# Substitutions in a minibinder against YoeB

The target is the mRNA interferase YoeB from the Microgenomates group.

Target sequence: MIAKFSPQLQKELEKIYQKEKKLSDRIEKQIELFEENSKHPSLRTHKLSGNLKDMWSISVTSSMRMIYMKLDEDNALFVKIGTHDEVYEK

Starting minibinder: MKFRYEEFVNIKEVAEFVEEEAKSPEGAEKIVELLQEKFGPGIIPRLFAQLLEEEGSLEGAIKYLEKNFPKEVAEVLIEMFKEMDEAIESF

Folding the sequences together gives this model.
């Protein structure tokens, strides 16, 4: 799998990289695992609902996940990173 | 850390293609398939992500489609965008 990132998510990841080294290292590790094997058990990959799209999430930490859209068999577009608490900020 | 950016979709080029193909009832009916053939199979998610970024919200993306795309095509794309947005919000 090739991991690609939406412009908005890329801006958020750059902020994390500057401010939260441990989280940034963890994200980088999980993306590397995803690109090597998108079904790796430590990703805890979960399919989200949706009839017309392949929408998925992977684990980053015990409390944080990333959402991606499957563009084709080889390409994934990551669009969000979040925790349980961030679902209240729309 | 290096992240690969998603390639931007040329929204003006997409809108021009849709306007031309939707001149016929057959083109309008098959517009999703035609977009996928012209711009690649991931065109709908890419368009969604880019319009959300540029318009700032799902509402903004919907208004853009209503203003700039033929009505029948806009309705199809809006329904698809709502489904993608619901999946993202429900995780």
């Amino acid at each position: 799998m090739i991991a690609k990132f939406s412009p908005q998510l890329q801006k958020e990841l750059e902020k994390i990289y500057q401010k939260e080294k441990k989280l940034s290292d963890r994200i980088e590790k999980q993306i590397e695992l995803f690109e090597e094997n998108s079904k790796h058990p430590s990703l805890r990959t979960h399919k989200l609902s949706g009839n017309l799209k392949d929408m998925w999430s992977i684990s980053v930490t015990s409390s944080m996940r990333m959402i991606y859209m499957k563009l084709d068999e080889d390409n994934a577009l990551f669009v969000k990173i979040g925790t349980h608490d961030e679902v209240y900020e729309k | 850390m290096k992240f690969r950016y998603e390639e931007f979709v040329n929204i003006k080029e997409v809108a021009e293609f849709v306007e031309e193909e939707a001149k016929s009832p057959e083109g309008a009916e098959k517009i999703v398939e035609l977009l996928q053939e012209k711009f690649g199979p991931g065109i709908i998610p890419r368009l969604f992500a880019q319009l959300l970024e540029e318009e700032g919200s799902l509402e903004g993306a919907i208004k853009y489609l209503e203003k700039n795309f033929p009505k029948e095509v806009a309705e199809v794309l809006i329904e698809m965008f709502k489904e993608m947005d619901e999946a993202i919000e429900s995780f």

Every structure here is computed, and every gain, loss or tie is an estimate rather than a measurement.

## Step 1: E to N at position 53

In the binder's third helix, E53 rests against target P7 and forms a salt bridge with target K11. What does a shorter, uncharged amide do here?

Prediction: The modelled interface deteriorates, and the starting design remains the template. The variant cannot be placed reliably, so its contacts are unknown. Losing the negative charge beside K11 is a plausible cause.

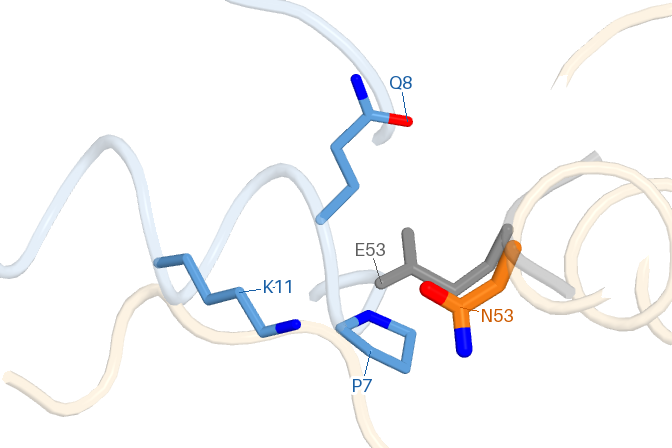
E to N at position 53, laid onto the earlier design's pose near target P7, Q8 and K11, with the old side chain gray, the new one orange and target residues blue. Here and below, any dashes link polar atoms that lie close in one sampled model; only those that persist from model to model count as bonds in the text.

## Step 2: Y to K at position 5

Binder Y5, in the N-terminal loop, only grazes target F5 and Q10. How does a flexible, positive side chain compare?

Prediction: Predicted affinity is essentially unchanged, and the template keeps Y5. The lysine lies against target Q10, while binder R4 picks up target K4. The ring was probably contributing little.

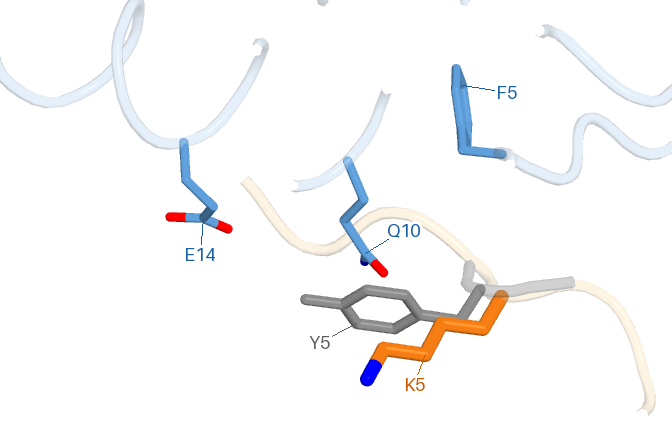
Y to K at position 5, with target F5, Q10 and E14.

## Step 3: M to K at position 80

M80, in the binder's fifth helix, makes a hydrophobic contact with target L52. What happens when a charged chain of similar length takes its place?

Prediction: The two come out about level, and M80 stays. The variant's placement is uncertain, however, so the tie is weak evidence that this site tolerates a charge.

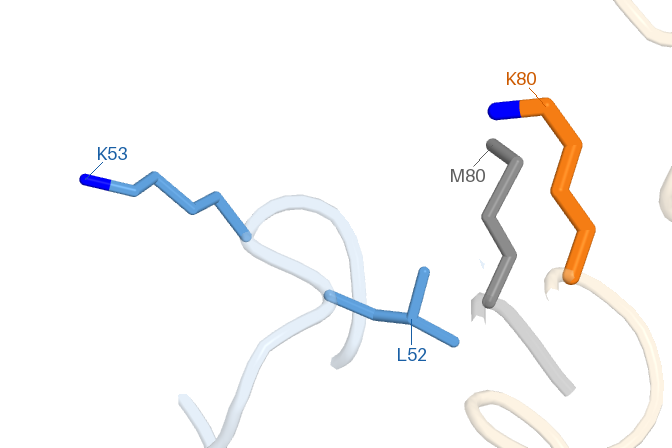
M to K at position 80, beside target L52 and K53.

## Step 4: F to L at position 48

Binder F48, in the third helix, leans on M69 in a target strand. Leucine is also hydrophobic, but smaller and not aromatic. Does the difference matter?

Prediction: This substitution is predicted to weaken binding and is dropped. No dependable pose emerges. The ring may suit the methionine better, or it may support the binder's own fold.

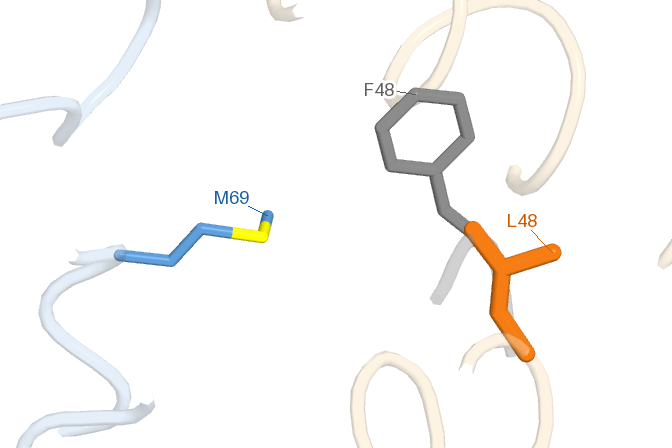
F to L at position 48, next to target M69.

## Step 5: F to V at position 91

The binder's C-terminal residue, F91, lies against target L48, I67 and K80. How does a compact, branched hydrophobe fare?

Prediction: Valine comes out behind in the prediction, so F91 is retained. Without a trustworthy pose the reason is a guess, but valine may be too small to span the surface that the ring covers.

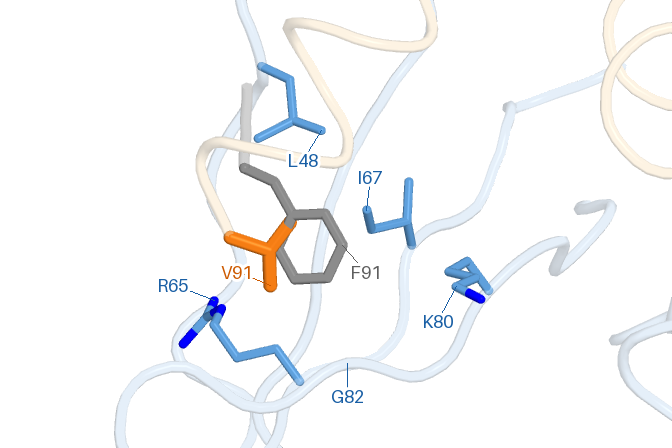
F to V at position 91, among target L48, R65, I67, K80 and G82.

## Step 6: Y to I at position 5

The template still has Y5, with its glancing contacts to target F5 and Q10. What about an aliphatic side chain?

Prediction: The effect is computed to be neutral, and the template stands. Isoleucine meets target Q10, as lysine did, and binder E6 gains a contact with target K4. Three quite different residues performing alike suggests that little depends on this side chain.

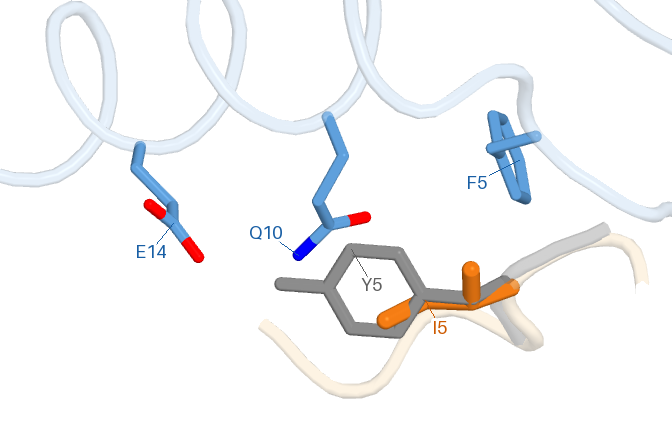
Y to I at position 5, with target F5, Q10 and E14.

## Step 7: A to V at position 49

A49, in the binder's third helix, only just reaches target L77. What follows from adding two methyl groups?

Prediction: Predicted affinity increases sharply, and this variant becomes the template. V49 nestles against target S6 and L77, with a backbone hydrogen bond to Q8. Valine probably fills a hollow that alanine left open. That apparently outweighs the losses elsewhere: binder E6 parts from target F5 and L77, and binder F48 from target M69.

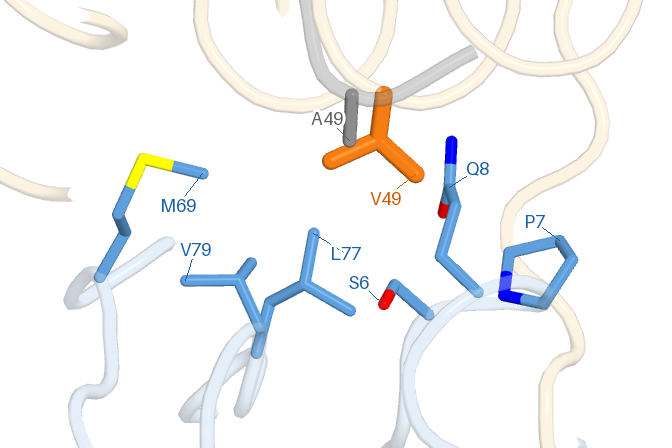
A to V at position 49, surrounded by target S6, P7, Q8, M69, L77 and V79.

## Step 8: F to Q at position 91

In the new template, binder F91 touches target L48, S57, R65 and I67. How does polar glutamine do in this mixed setting?

Prediction: The substitution is computed to be unfavorable and is set aside. Q91 keeps target L48 and I67 but not S57 or R65. Binder F48 regains target M69, while binder M84 loses it and V49 loses its hydrogen bond. Together with the valine result, this suggests that the site prefers a broad hydrophobic surface.

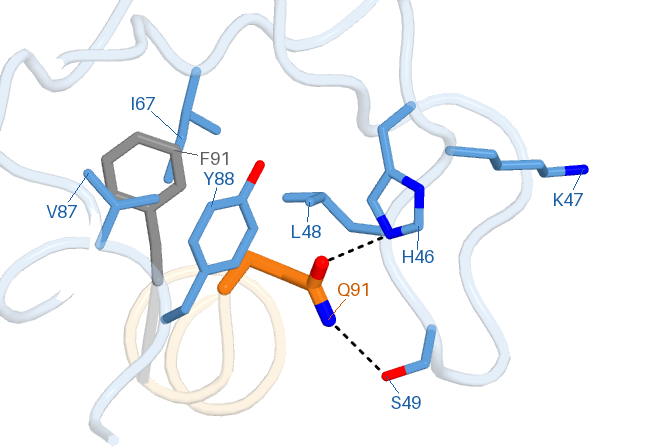
F to Q at position 91, with target residues including H46, L48, S49 and I67.

## Step 9: F to Y at position 3

Binder F3, in the N-terminal loop, sits against target F5 and L13. What does a hydroxyl on the ring change?

Prediction: The modelled interface holds steady, and F3 stays. Tyrosine keeps both partners and also reaches target I27, while binder E83 slips away from target L52. The hydroxyl appears to be accommodated without adding much.

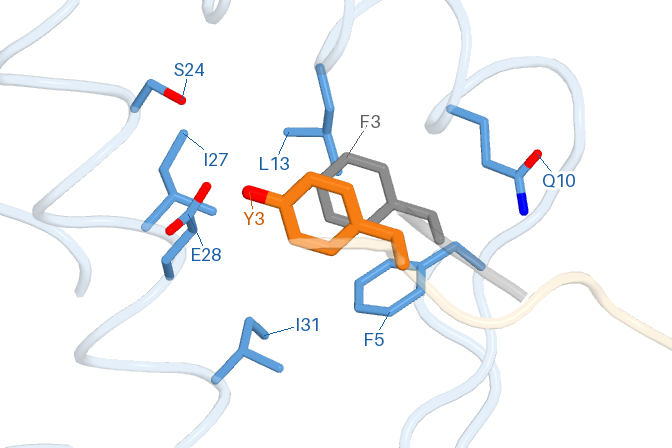
F to Y at position 3, with target residues including F5, L13 and I27.

## Step 10: E to R at position 53

Binder E53 still contacts target P7 and pairs with target K11. What is the effect of reversing its charge?

Prediction: Predicted affinity decreases steeply, and the template keeps its glutamate. The variant has no reliable pose, but arginine would replace a salt bridge with likely repulsion from K11. Both removing and reversing the charge fare badly, which points to a need for an acid.

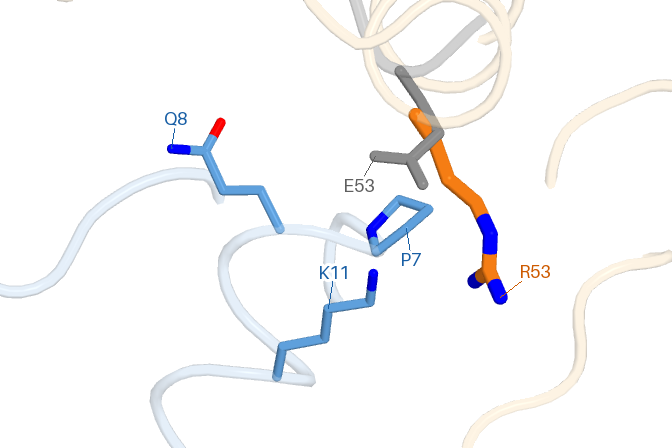
E to R at position 53, near target P7, Q8 and K11.

## Step 11: A to I at position 87

A87, in the binder's fifth helix, touches target M55. How does a much larger hydrophobe fit?

Prediction: Isoleucine comes out ahead in the prediction and joins V49 in the template. It keeps target M55 and extends to target L48, probably burying more of this nonpolar patch. Elsewhere, binder F48 recovers target M69, while binder E83 loses target L52 and binder F91 loses target S57.

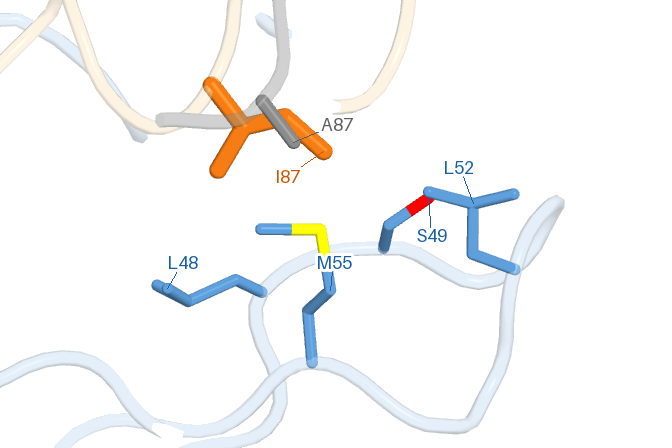
A to I at position 87, with target L48, S49, L52 and M55.

## Step 12: V to L at position 49

Binder V49 contacts target S6 and L77 and makes a backbone hydrogen bond to Q8. What does one more carbon, with the branch further out, do?

Prediction: The modelled interface deteriorates badly, so V49 stays. Leucine keeps target L77 but turns to M69 and V79, giving up S6 and the hydrogen bond. Binder M1 also loses target I27, and binder P45 loses target L71. The hollow seems sized for valine, with leucine perhaps nudging the binder out of place.

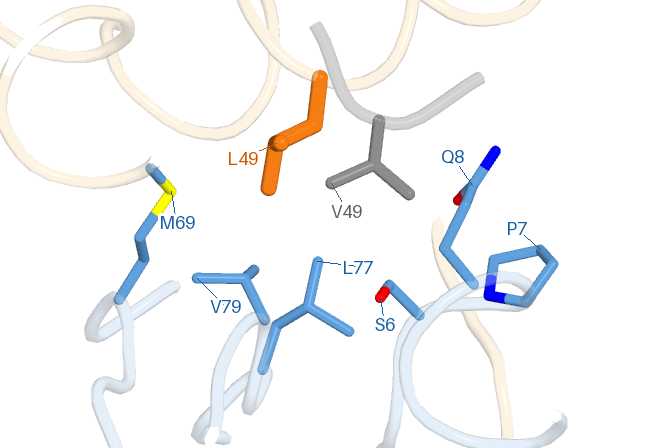
V to L at position 49, amid target S6, P7, Q8, M69, L77 and V79.

## Step 13: E to V at position 6

In the current template, E6 in the binder's N-terminal loop forms a salt bridge with target K4. What happens when a small hydrophobe replaces the acid?

Prediction: Valine is predicted to strengthen binding and is carried forward. V6 touches target L77 and makes a backbone-to-backbone hydrogen bond with target F5, restoring contacts that E6 had at the start. Binder F8 regains target P7, though binder F48 loses target M69. Valine favors an extended backbone, which may help it pair with the target's strand, and it suits a leucine neighbor.

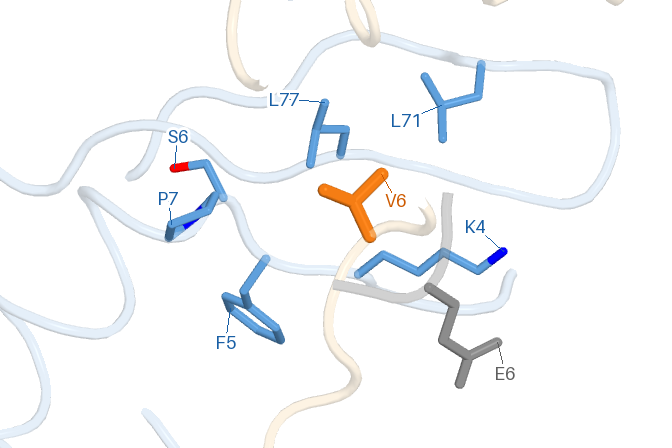
E to V at position 6, with target K4, F5, S6, P7, L71 and L77.

## Step 14: P to A at position 45

P45, in the binder's third helix, lies against target M69 and L71. Does swapping its rigid ring for a methyl group make a difference?

Prediction: Neither version pulls ahead in the prediction, so P45 remains. Alanine keeps target M69 and lets go of L71, which suggests that this side-chain contact carries little weight.

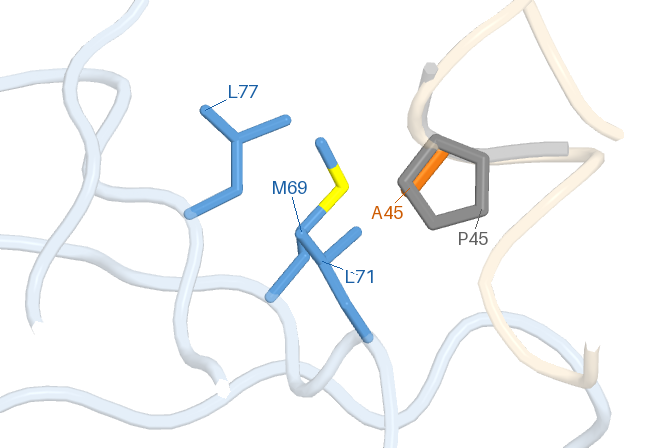
P to A at position 45, near target M69, L71 and L77.

## Step 15: F to L at position 3

Binder F3 now touches target F5, L13 and Y17. How does a hydrophobe without a ring compare?

Prediction: Predicted affinity hardly moves, and the template is unchanged. Leucine holds on to target F5 and L13 and trades Y17 for Q10. Aromaticity seems optional here.

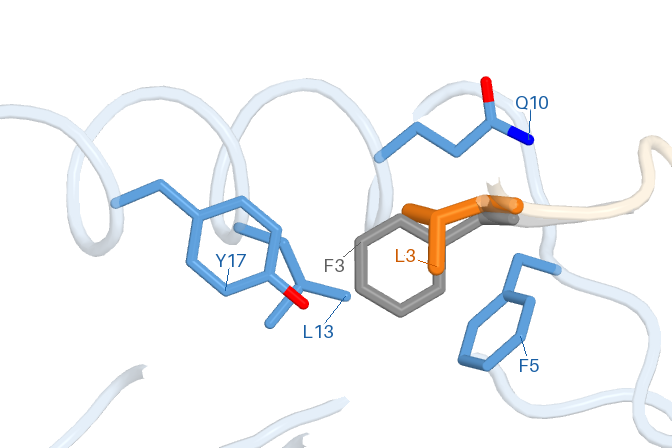
F to L at position 3, with target F5, Q10, L13 and Y17.

## Step 16: F to I at position 3

Binder F3 again starts against target F5, L13 and Y17. What if the side chain branches right next to the backbone?

Prediction: This too is computed to be neutral, and F3 is kept. Isoleucine touches target F5 and Q10 but neither L13 nor Y17. The target's F5 is the partner shared by every residue tried here, and may supply most of what this position offers.

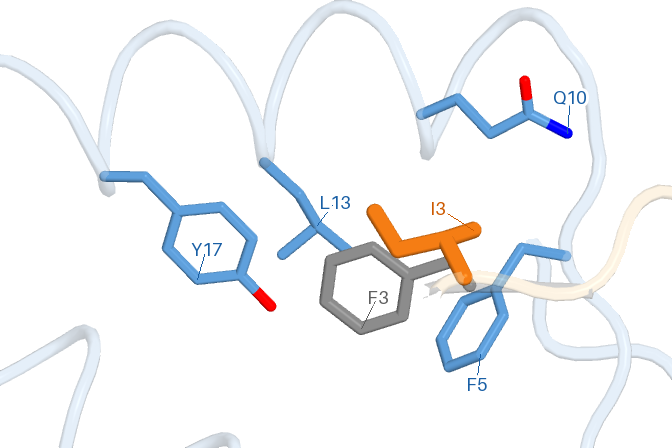
F to I at position 3, with target F5, Q10, L13 and Y17.

## The resulting design

The best design carries A to V at position 49, A to I at position 87 and E to V at position 6. It comes out far ahead of the start in the prediction, with a confidently modelled interface.

Final sequence: MKFRYVEFVNIKEVAEFVEEEAKSPEGAEKIVELLQEKFGPGIIPRLFVQLLEEEGSLEGAIKYLEKNFPKEVAEVLIEMFKEMDEIIESF

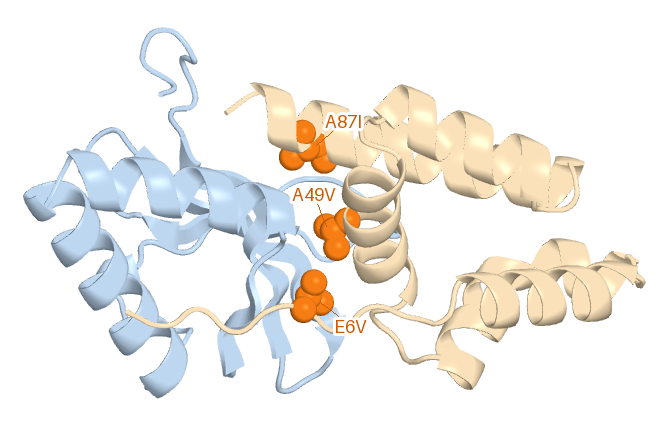
The final complex, with the target pale blue, the binder pale orange and the substituted side chains as orange spheres.

## What this target wants

The predictions favor branched hydrophobes of the right size. Valine at binder position 49, between target S6 and L77, gives the largest computed gain, with alanine apparently too small and leucine too long. Valine at position 6 meets the same L77 while its backbone pairs with target F5. Isoleucine at position 87 bridges target L48 and M55.

They also favor keeping an acid at binder position 53, opposite target K11, and phenylalanine at position 91, over target L48 and I67. Phenylalanine is preferred to leucine at position 48 too, although its contact with target M69 comes and goes. Binder R4, with its salt bridge to target E35, and M84 and I88, near target M55, belong to the modelled interface but were never varied.

Binder position 3 accepts each bulky residue tried, position 5 is indifferent to those tested, and position 45 tolerates alanine. The predictions argue against a neutral amide or especially a positive charge at 53, a smaller or polar residue at 91, and overfilling position 49.